Q: The target is thioredoxin from Gammaproteobacteria: MRQNADAAVTTCLTGEVINATGETLDKLLKDDLPVVIDFWAPWCGPCRNFAPIFEDVAQERSGKVRFVKVNTEAERELSSRFGIRSIPTIMIFKNGQVVDMLNGAVPKAPFDSWLNESL

The starting design is a 91-residue minibinder: GPMRILEIRVRVEELDDDLIRRALRERRRRRLDAVALDMRVRLSELRRVFDFADRLERISGMFVLVAQVLVPDPDRGELAYVRIQHARRRQ

The predicted pose of the binder on its target:
């Protein structure tokens, strides 16, 4: 149940992070808030180490920024659509358009700084 | 179930066609699902990592991703810990 079923999402994540699929992502991207997407995979150690940082920041920015995760192993078409070649990749969307992207896992402080500059 | 992976630790200097062929041959011999190449590189070497990932993708015919974490190191400059792993779409 690796980030693939809604039940796995419920047991593994806080309530502020949404797991998206190819069927749900477009609706999420129409959000009035900025949307930050973490593209990850279960086999990716850096992705797993980044996950708690992503969750902490999602809680801190609740109501101001929408935080979303896409499992690239389950969502290969989304990976191709957004040209994902490295993971984790974090993308920021405003008004349905990519406005910035970060490749690779980073500590919380640089992640916060990047979000502040790009949001 | 979990992917069965041939994991190999390498140096960036070892990224060549012989490595690709040996790794893919060993994967087939052991009937494993994927190859993963783990390395530590300087940021200036990341181009070589992605060039090699492209070659692995072309030779294997499989989707290849690079997992990376960036680590500042005051003594050695900025480093990346990377894994090049091919992945399968099929079930």

Where do they meet?

A: The binder's third strand forms backbone hydrogen bonds with target Arg85, Ile87 and Ala105. Several binder side chains touch target Trp43, and binder Asp54 forms a salt bridge with target Arg85. All structures and binding effects here are computed, not measured.

Q: Call the best design so far the parent. What do the binder swaps Ala87Tyr and Arg88Met do?

A: They are predicted to weaken binding, so the parent stays. Both original residues only graze target Arg76, and the variant has no reliable pose to explain the loss.

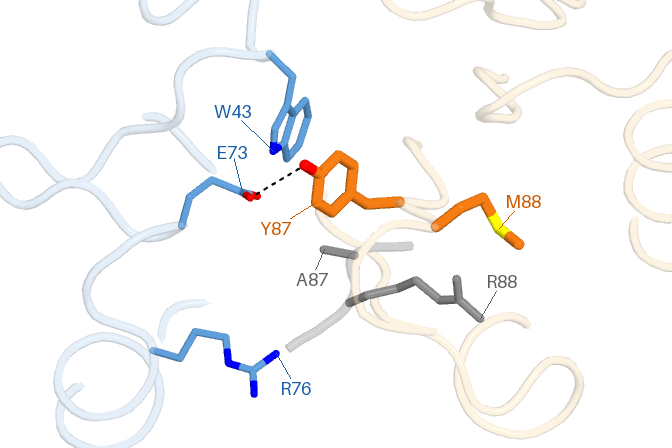
Ala87Tyr and Arg88Met near target Trp43, Glu73 and Arg76, with old side chains gray, new ones orange and target residues blue. Dashes in these pictures mark polar contacts in a single prediction; the text counts only contacts that most of the models share.

Q: What about Val64Asp, Gln85His and Arg89Asp?

A: Predicted binding weakens, and they are dropped. Binder Gln85 rests against target Trp43 in the parent, while the other two hardly reach the target. The variant's placement is uncertain, and no swap can be singled out.

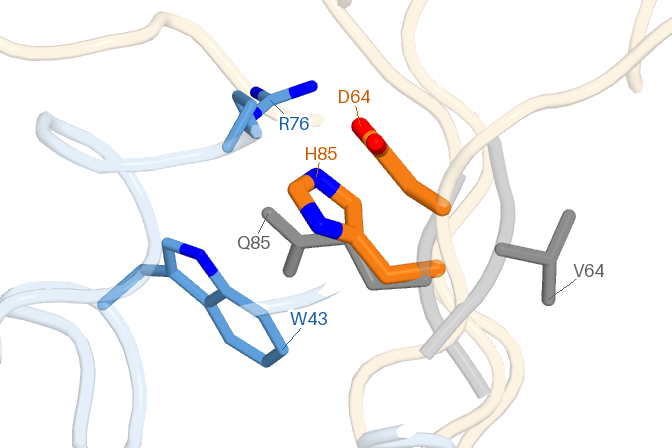
Val64Asp and Gln85His, overlaid on the parent's pose, near target Trp43 and Arg76.

Q: And Gln68Met?

A: This swap is predicted to strengthen binding and is kept. Methionine preserves the backbone bonds to target Ile87 and Ala105 and touches Asn103 as well as Gly104. Its flexible, nonpolar chain may fit that surface better. Binder Leu70 also gains contact with target Val106.

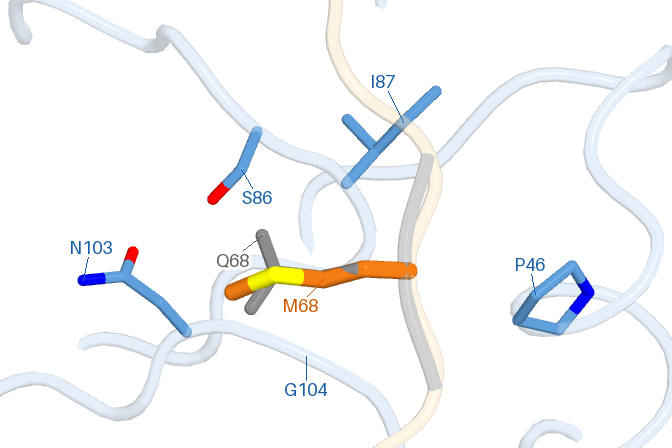
Gln68Met beside target Ile87, Asn103 and Gly104.

Q: How do Val66Leu, Ala67Gly and Arg83Ile fare?

A: They are predicted to weaken binding greatly and are discarded. In the parent, Val66 bonds to the target backbone, while binder Ala67 and Arg83 touch target Trp43. Glycine might loosen the strand, but no dependable pose confirms this.

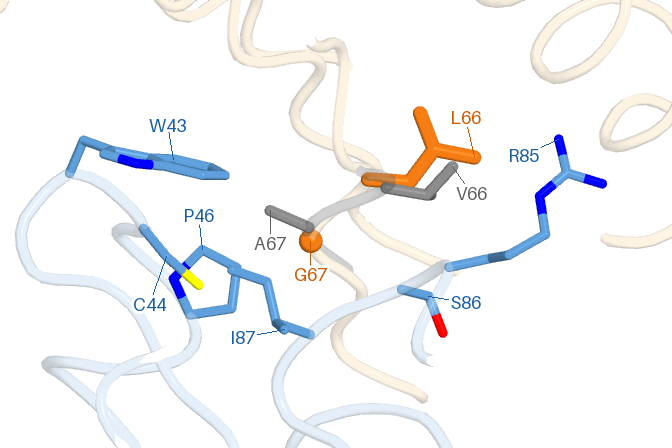
Val66Leu and Ala67Gly near target Trp43, Cys44 and Ser86.

Q: What of Leu65Ile with Arg88Glu?

A: Modelled binding is much weaker, so the parent stands. Binder Leu65 lies against target Trp43, Ile84, Arg85 and Ile87, and binder Arg88 hydrogen-bonds to target Glu73 and Arg76. Altered shape or reversed charge could matter, but the new contacts are unresolved.

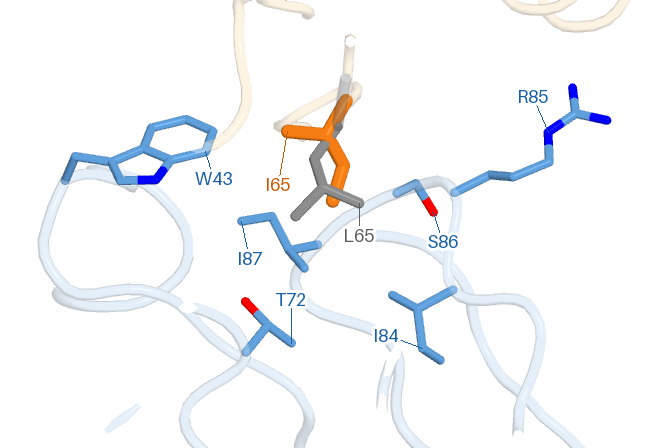
Leu65Ile among target Trp43, Ile84, Arg85 and Ile87.

Q: And Met3Leu with Val69Ala?

A: The pair is predicted to strengthen binding and carries forward. The smaller alanine still touches target Pro46 but no longer Ala105, and binder Leu3 has no lasting contact. These contacts do not explain the gain.

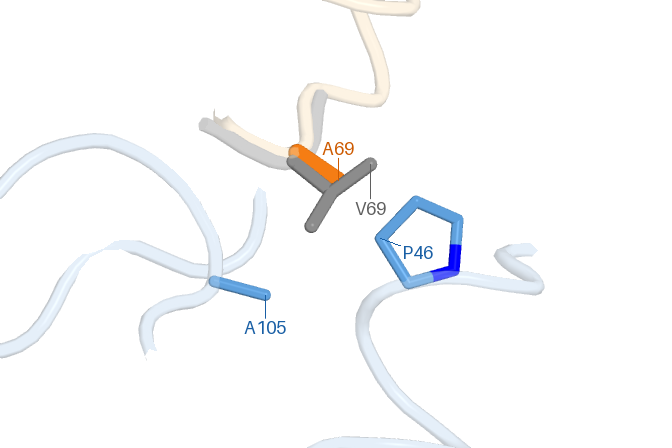
Val69Ala beside target Pro46 and Ala105.

Q: What happens with Arg31Gly and Phe63Arg?

A: Predicted binding strengthens, making this the parent. Where phenylalanine leans on target Arg76, arginine hydrogen-bonds to target Ser79 and the Ile84 backbone. It may suit this polar patch, though the swap at binder position 31, off the interface, could also contribute.

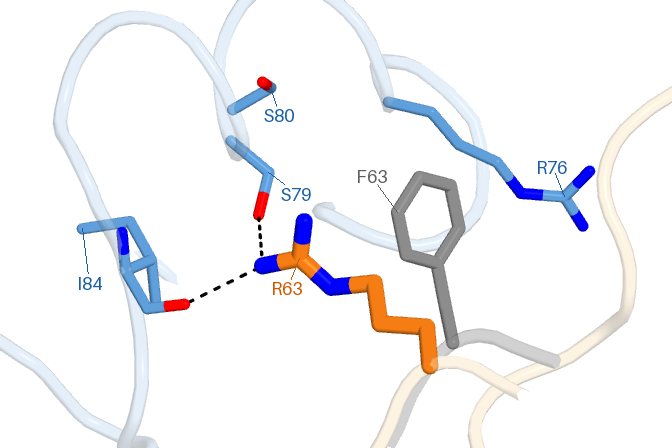
Phe63Arg near target Arg76, Ser79 and Ile84.

Q: And Arg63Pro with Met68Leu?

A: Predicted binding is about the same, and the parent stays. Leucine reproduces methionine's contacts, while proline loses both of arginine's hydrogen bonds. Those bonds may be worth little, unless leucine compensates.

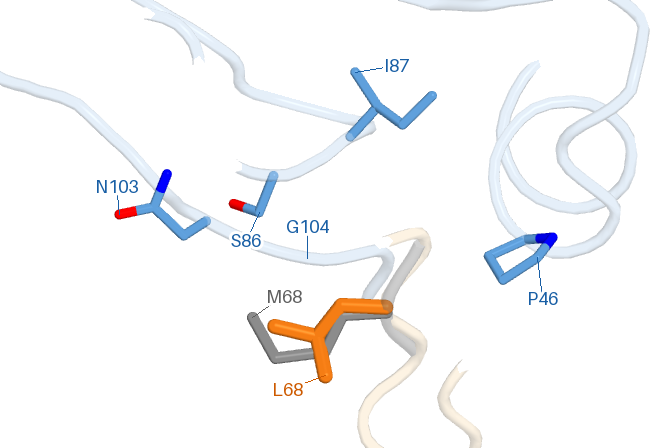
Met68Leu beside target Ile87, Asn103 and Gly104.

Q: What does Val12Ile do?

A: It leaves modelled binding essentially unchanged and is not adopted. Neither side chain at this binder loop position stays in contact with the target.

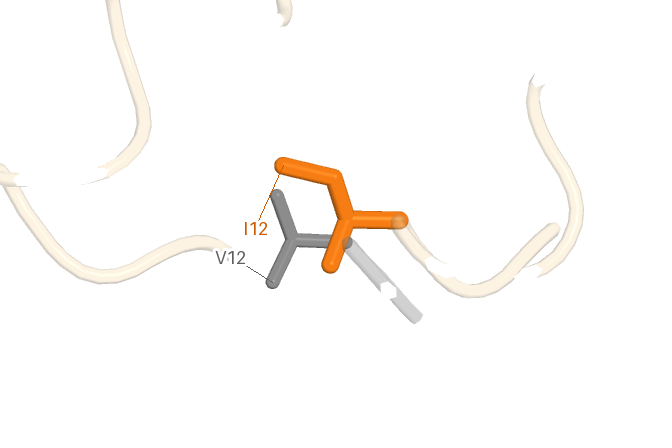
Val12Ile, with no target residue close enough to draw.

Q: How about Gln85Thr?

A: It is predicted to weaken binding, so glutamine stays. Threonine still touches target Trp43, but binder Ala67 loses its contact with that residue. The shorter, branched side chain may disturb the fit around the ring.

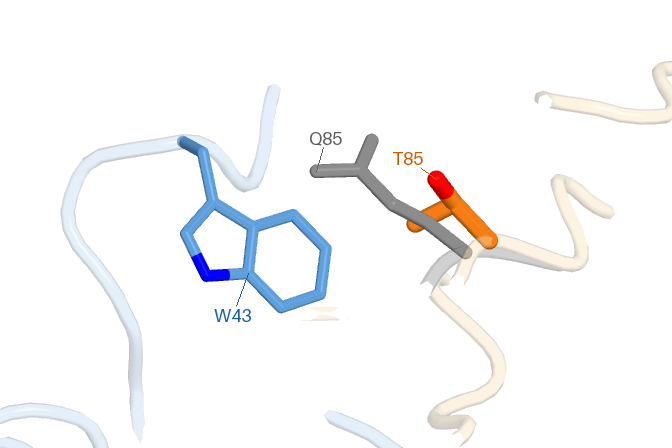
Gln85Thr beside target Trp43.

Q: And the trial pairing Leu65Ile with Gln85Arg?

A: Weaker binding is predicted, and neither is kept. Arginine retains target Trp43 and adds a salt bridge to Glu73, while isoleucine loses target Ile84 and Arg85. The lost packing may outweigh the new charge pair.

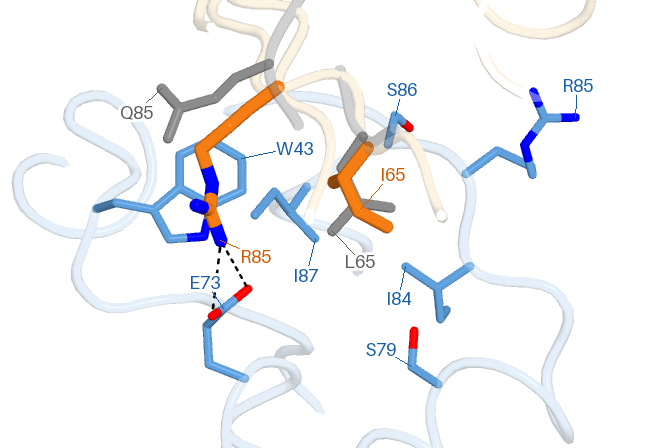
Leu65Ile and Gln85Arg near target Trp43, Glu73, Ile84 and Arg85.

Q: What about Asp16Asn, Leu43Glu and Leu65Ile?

A: Together they are predicted to strengthen binding, and all carry forward. The first two make no steady target contact, but the binder shifts, with isoleucine against target Trp43, Arg85, Ser86 and Ile87. Binder Ile5 and Ala36 replace Ala67 and Gln85 against target Trp43, and binder Leu3 reaches target Arg76. Since Leu65Ile also appears in two losing trials, its value probably depends on the accompanying swaps.

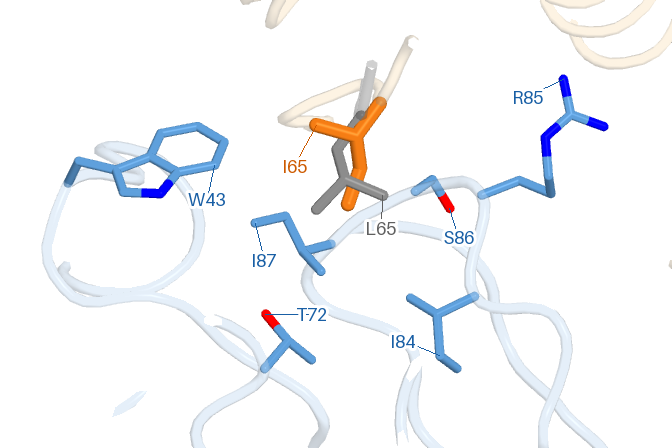
Leu65Ile among target Trp43, Arg85, Ser86 and Ile87.

Q: And Ala23Ser with Arg83Val?

A: Predicted binding falls sharply, and both are dropped. Binder position 23 is off the interface, but valine cannot keep arginine's salt bridge to target Glu117. The pose also shifts, separating binder Ala36 from target Trp43 and binder Phe50 from target Asn103, so the cause may extend beyond the bridge.

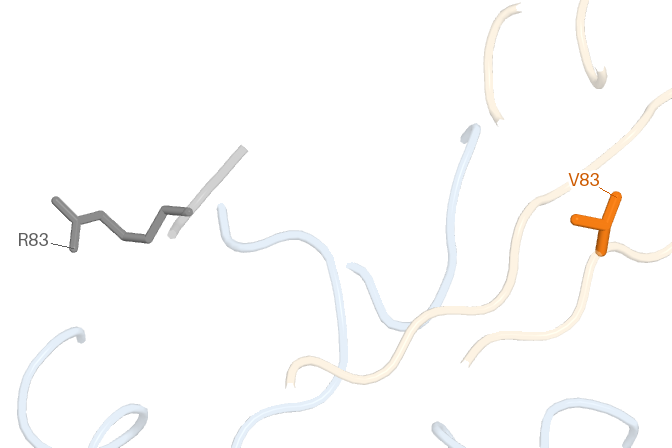
Arg83Val, with the old binder overlaid on the new pose and no target residue close enough to draw.

Q: What does Met68Ile do?

A: It is predicted to weaken binding greatly, so methionine stays. The backbone bonds survive, but the side chain trades target Asn103 for Ser86, and the pose shifts, taking binder Ile5 and Ala36 off target Trp43. As leucine seems tolerated, branching next to the backbone may be the problem.

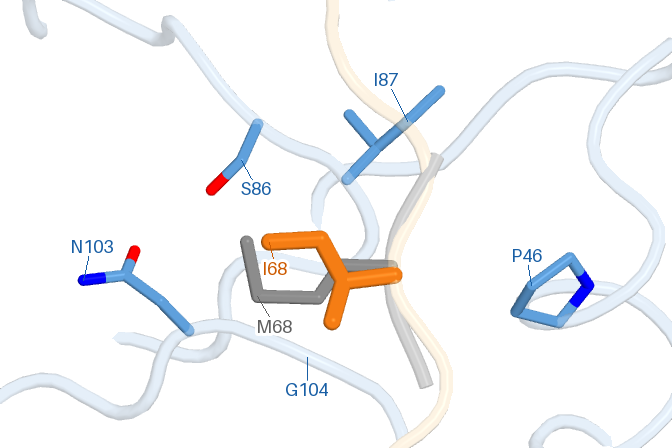
Met68Ile near target Ser86, Asn103 and Gly104.

Q: How do Leu3Met, Met68Gln and Gln85Asn fare?

A: They weaken predicted binding and are set aside. Binder position 3 still touches target Arg76, and position 85 remains marginal. Glutamine hydrogen-bonds to the target Asn103 backbone but loses Gly104. This fits the earlier preference for methionine, without isolating it.

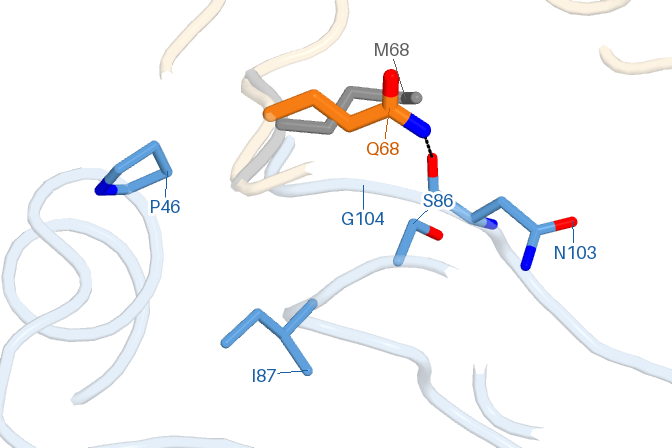
Met68Gln near target Ser86, Asn103 and Gly104.

Q: And Ile8Val with Glu14Asp?

A: Little change in binding is predicted, and the parent remains. Both are conservative swaps off the interface, although binder Ala69 loses contact with target Pro46.

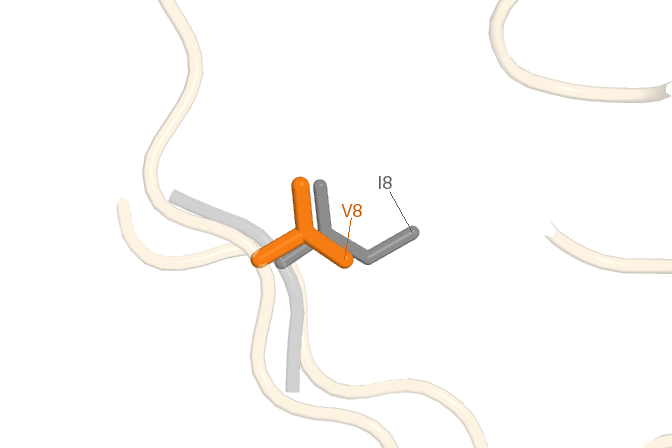
Ile8Val, with no target residue close enough to draw.

Q: What about Leu79Asn?

A: Modelled binding holds level, and the swap is not kept. Neither residue steadily touches the target. The bridge from binder Arg83 to target Glu117 disappears, suggesting that it is dispensable.

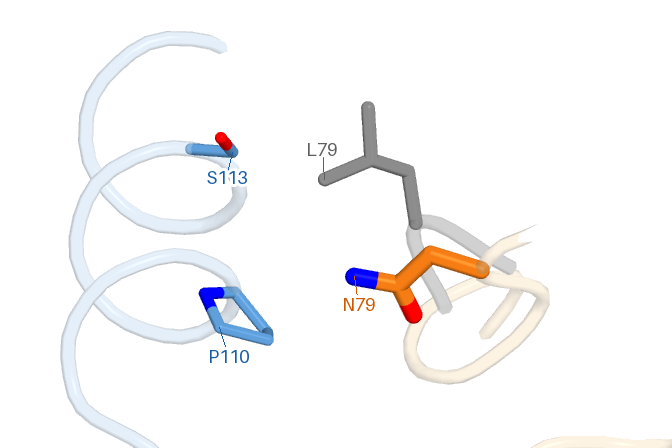
Leu79Asn near target Pro110 and Ser113.

Q: And Ala36Met with Phe50Glu?

A: The pair is predicted to weaken binding severely and is rejected. Methionine keeps alanine's contact with target Trp43, but glutamate loses phenylalanine's contacts with target Arg85, Ser86 and Asn103. Losing that broad aromatic surface is a plausible cause, despite a new salt bridge from binder Glu57 to target Arg85.

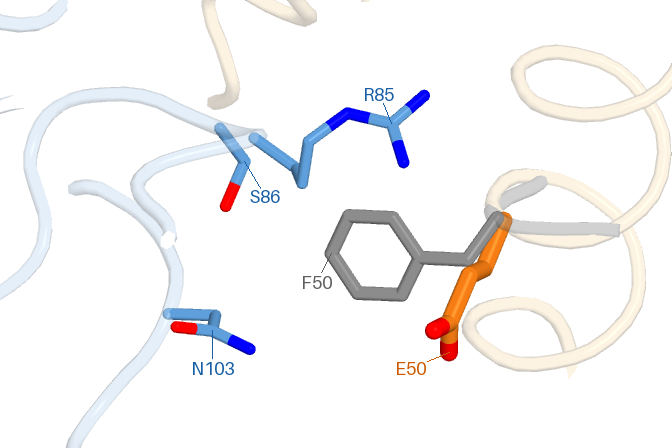
Phe50Glu near target Arg85, Ser86 and Asn103.

Q: What do Gly1Ser, Val35Ile and Asp38Asn do?

A: Predicted binding scarcely moves, so the parent stays. Serine loses glycine's backbone hydrogen bond to target Arg76, asparagine settles against target Pro46, and isoleucine is off the interface. The effects may be small or may cancel.

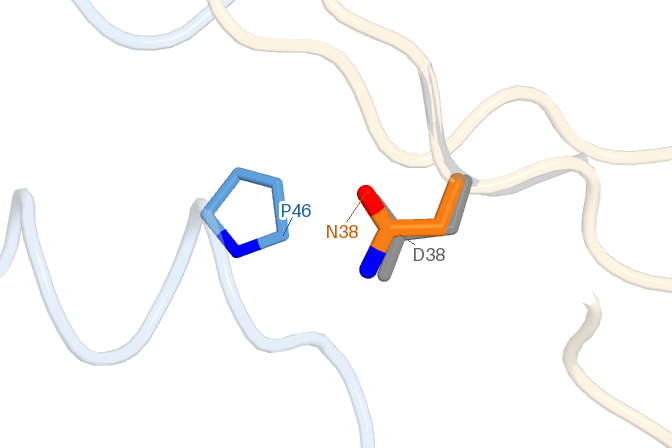
Asp38Asn beside target Pro46.

Q: Which design is best overall?

A: The one carrying Met3Leu, Asp16Asn, Arg31Gly, Leu43Glu, Phe63Arg, Leu65Ile, Gln68Met and Val69Ala, predicted to bind far more strongly than the start: GPLRILEIRVRVEELNDDLIRRALRERRRRGLDAVALDMRVRESELRRVFDFADRLERISGMRVIVAMALVPDPDRGELAYVRIQHARRRQ

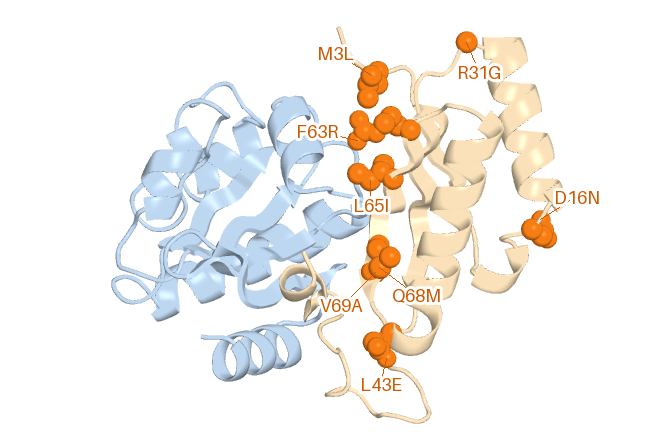
The final complex, with the target pale blue, the binder pale orange and changed side chains as orange spheres.

Q: What does this target want from a binder?

A: The predictions favor a strand whose Val66, Met68 and Leu70 pair backbone to backbone with target Arg85, Ile87 and Ala105. At binder position 68 they favor methionine, or perhaps leucine, against target Asn103 and Gly104. Nonpolar binder residues Ile5, Ala36 and Ile65 gather around target Trp43, while small alanines at binder positions 67 and 69 meet target Pro46. Binder Phe50 and Asp54 offer target Arg85 an aromatic face and an opposite charge.

The predictions argue against isoleucine or glutamine at binder position 68. Less certainly, because the swaps come in groups, they disfavor glutamate at 50, glycine at 67, and isoleucine or valine in place of Arg83. They favor preserving close packing over trading it for an extra salt bridge.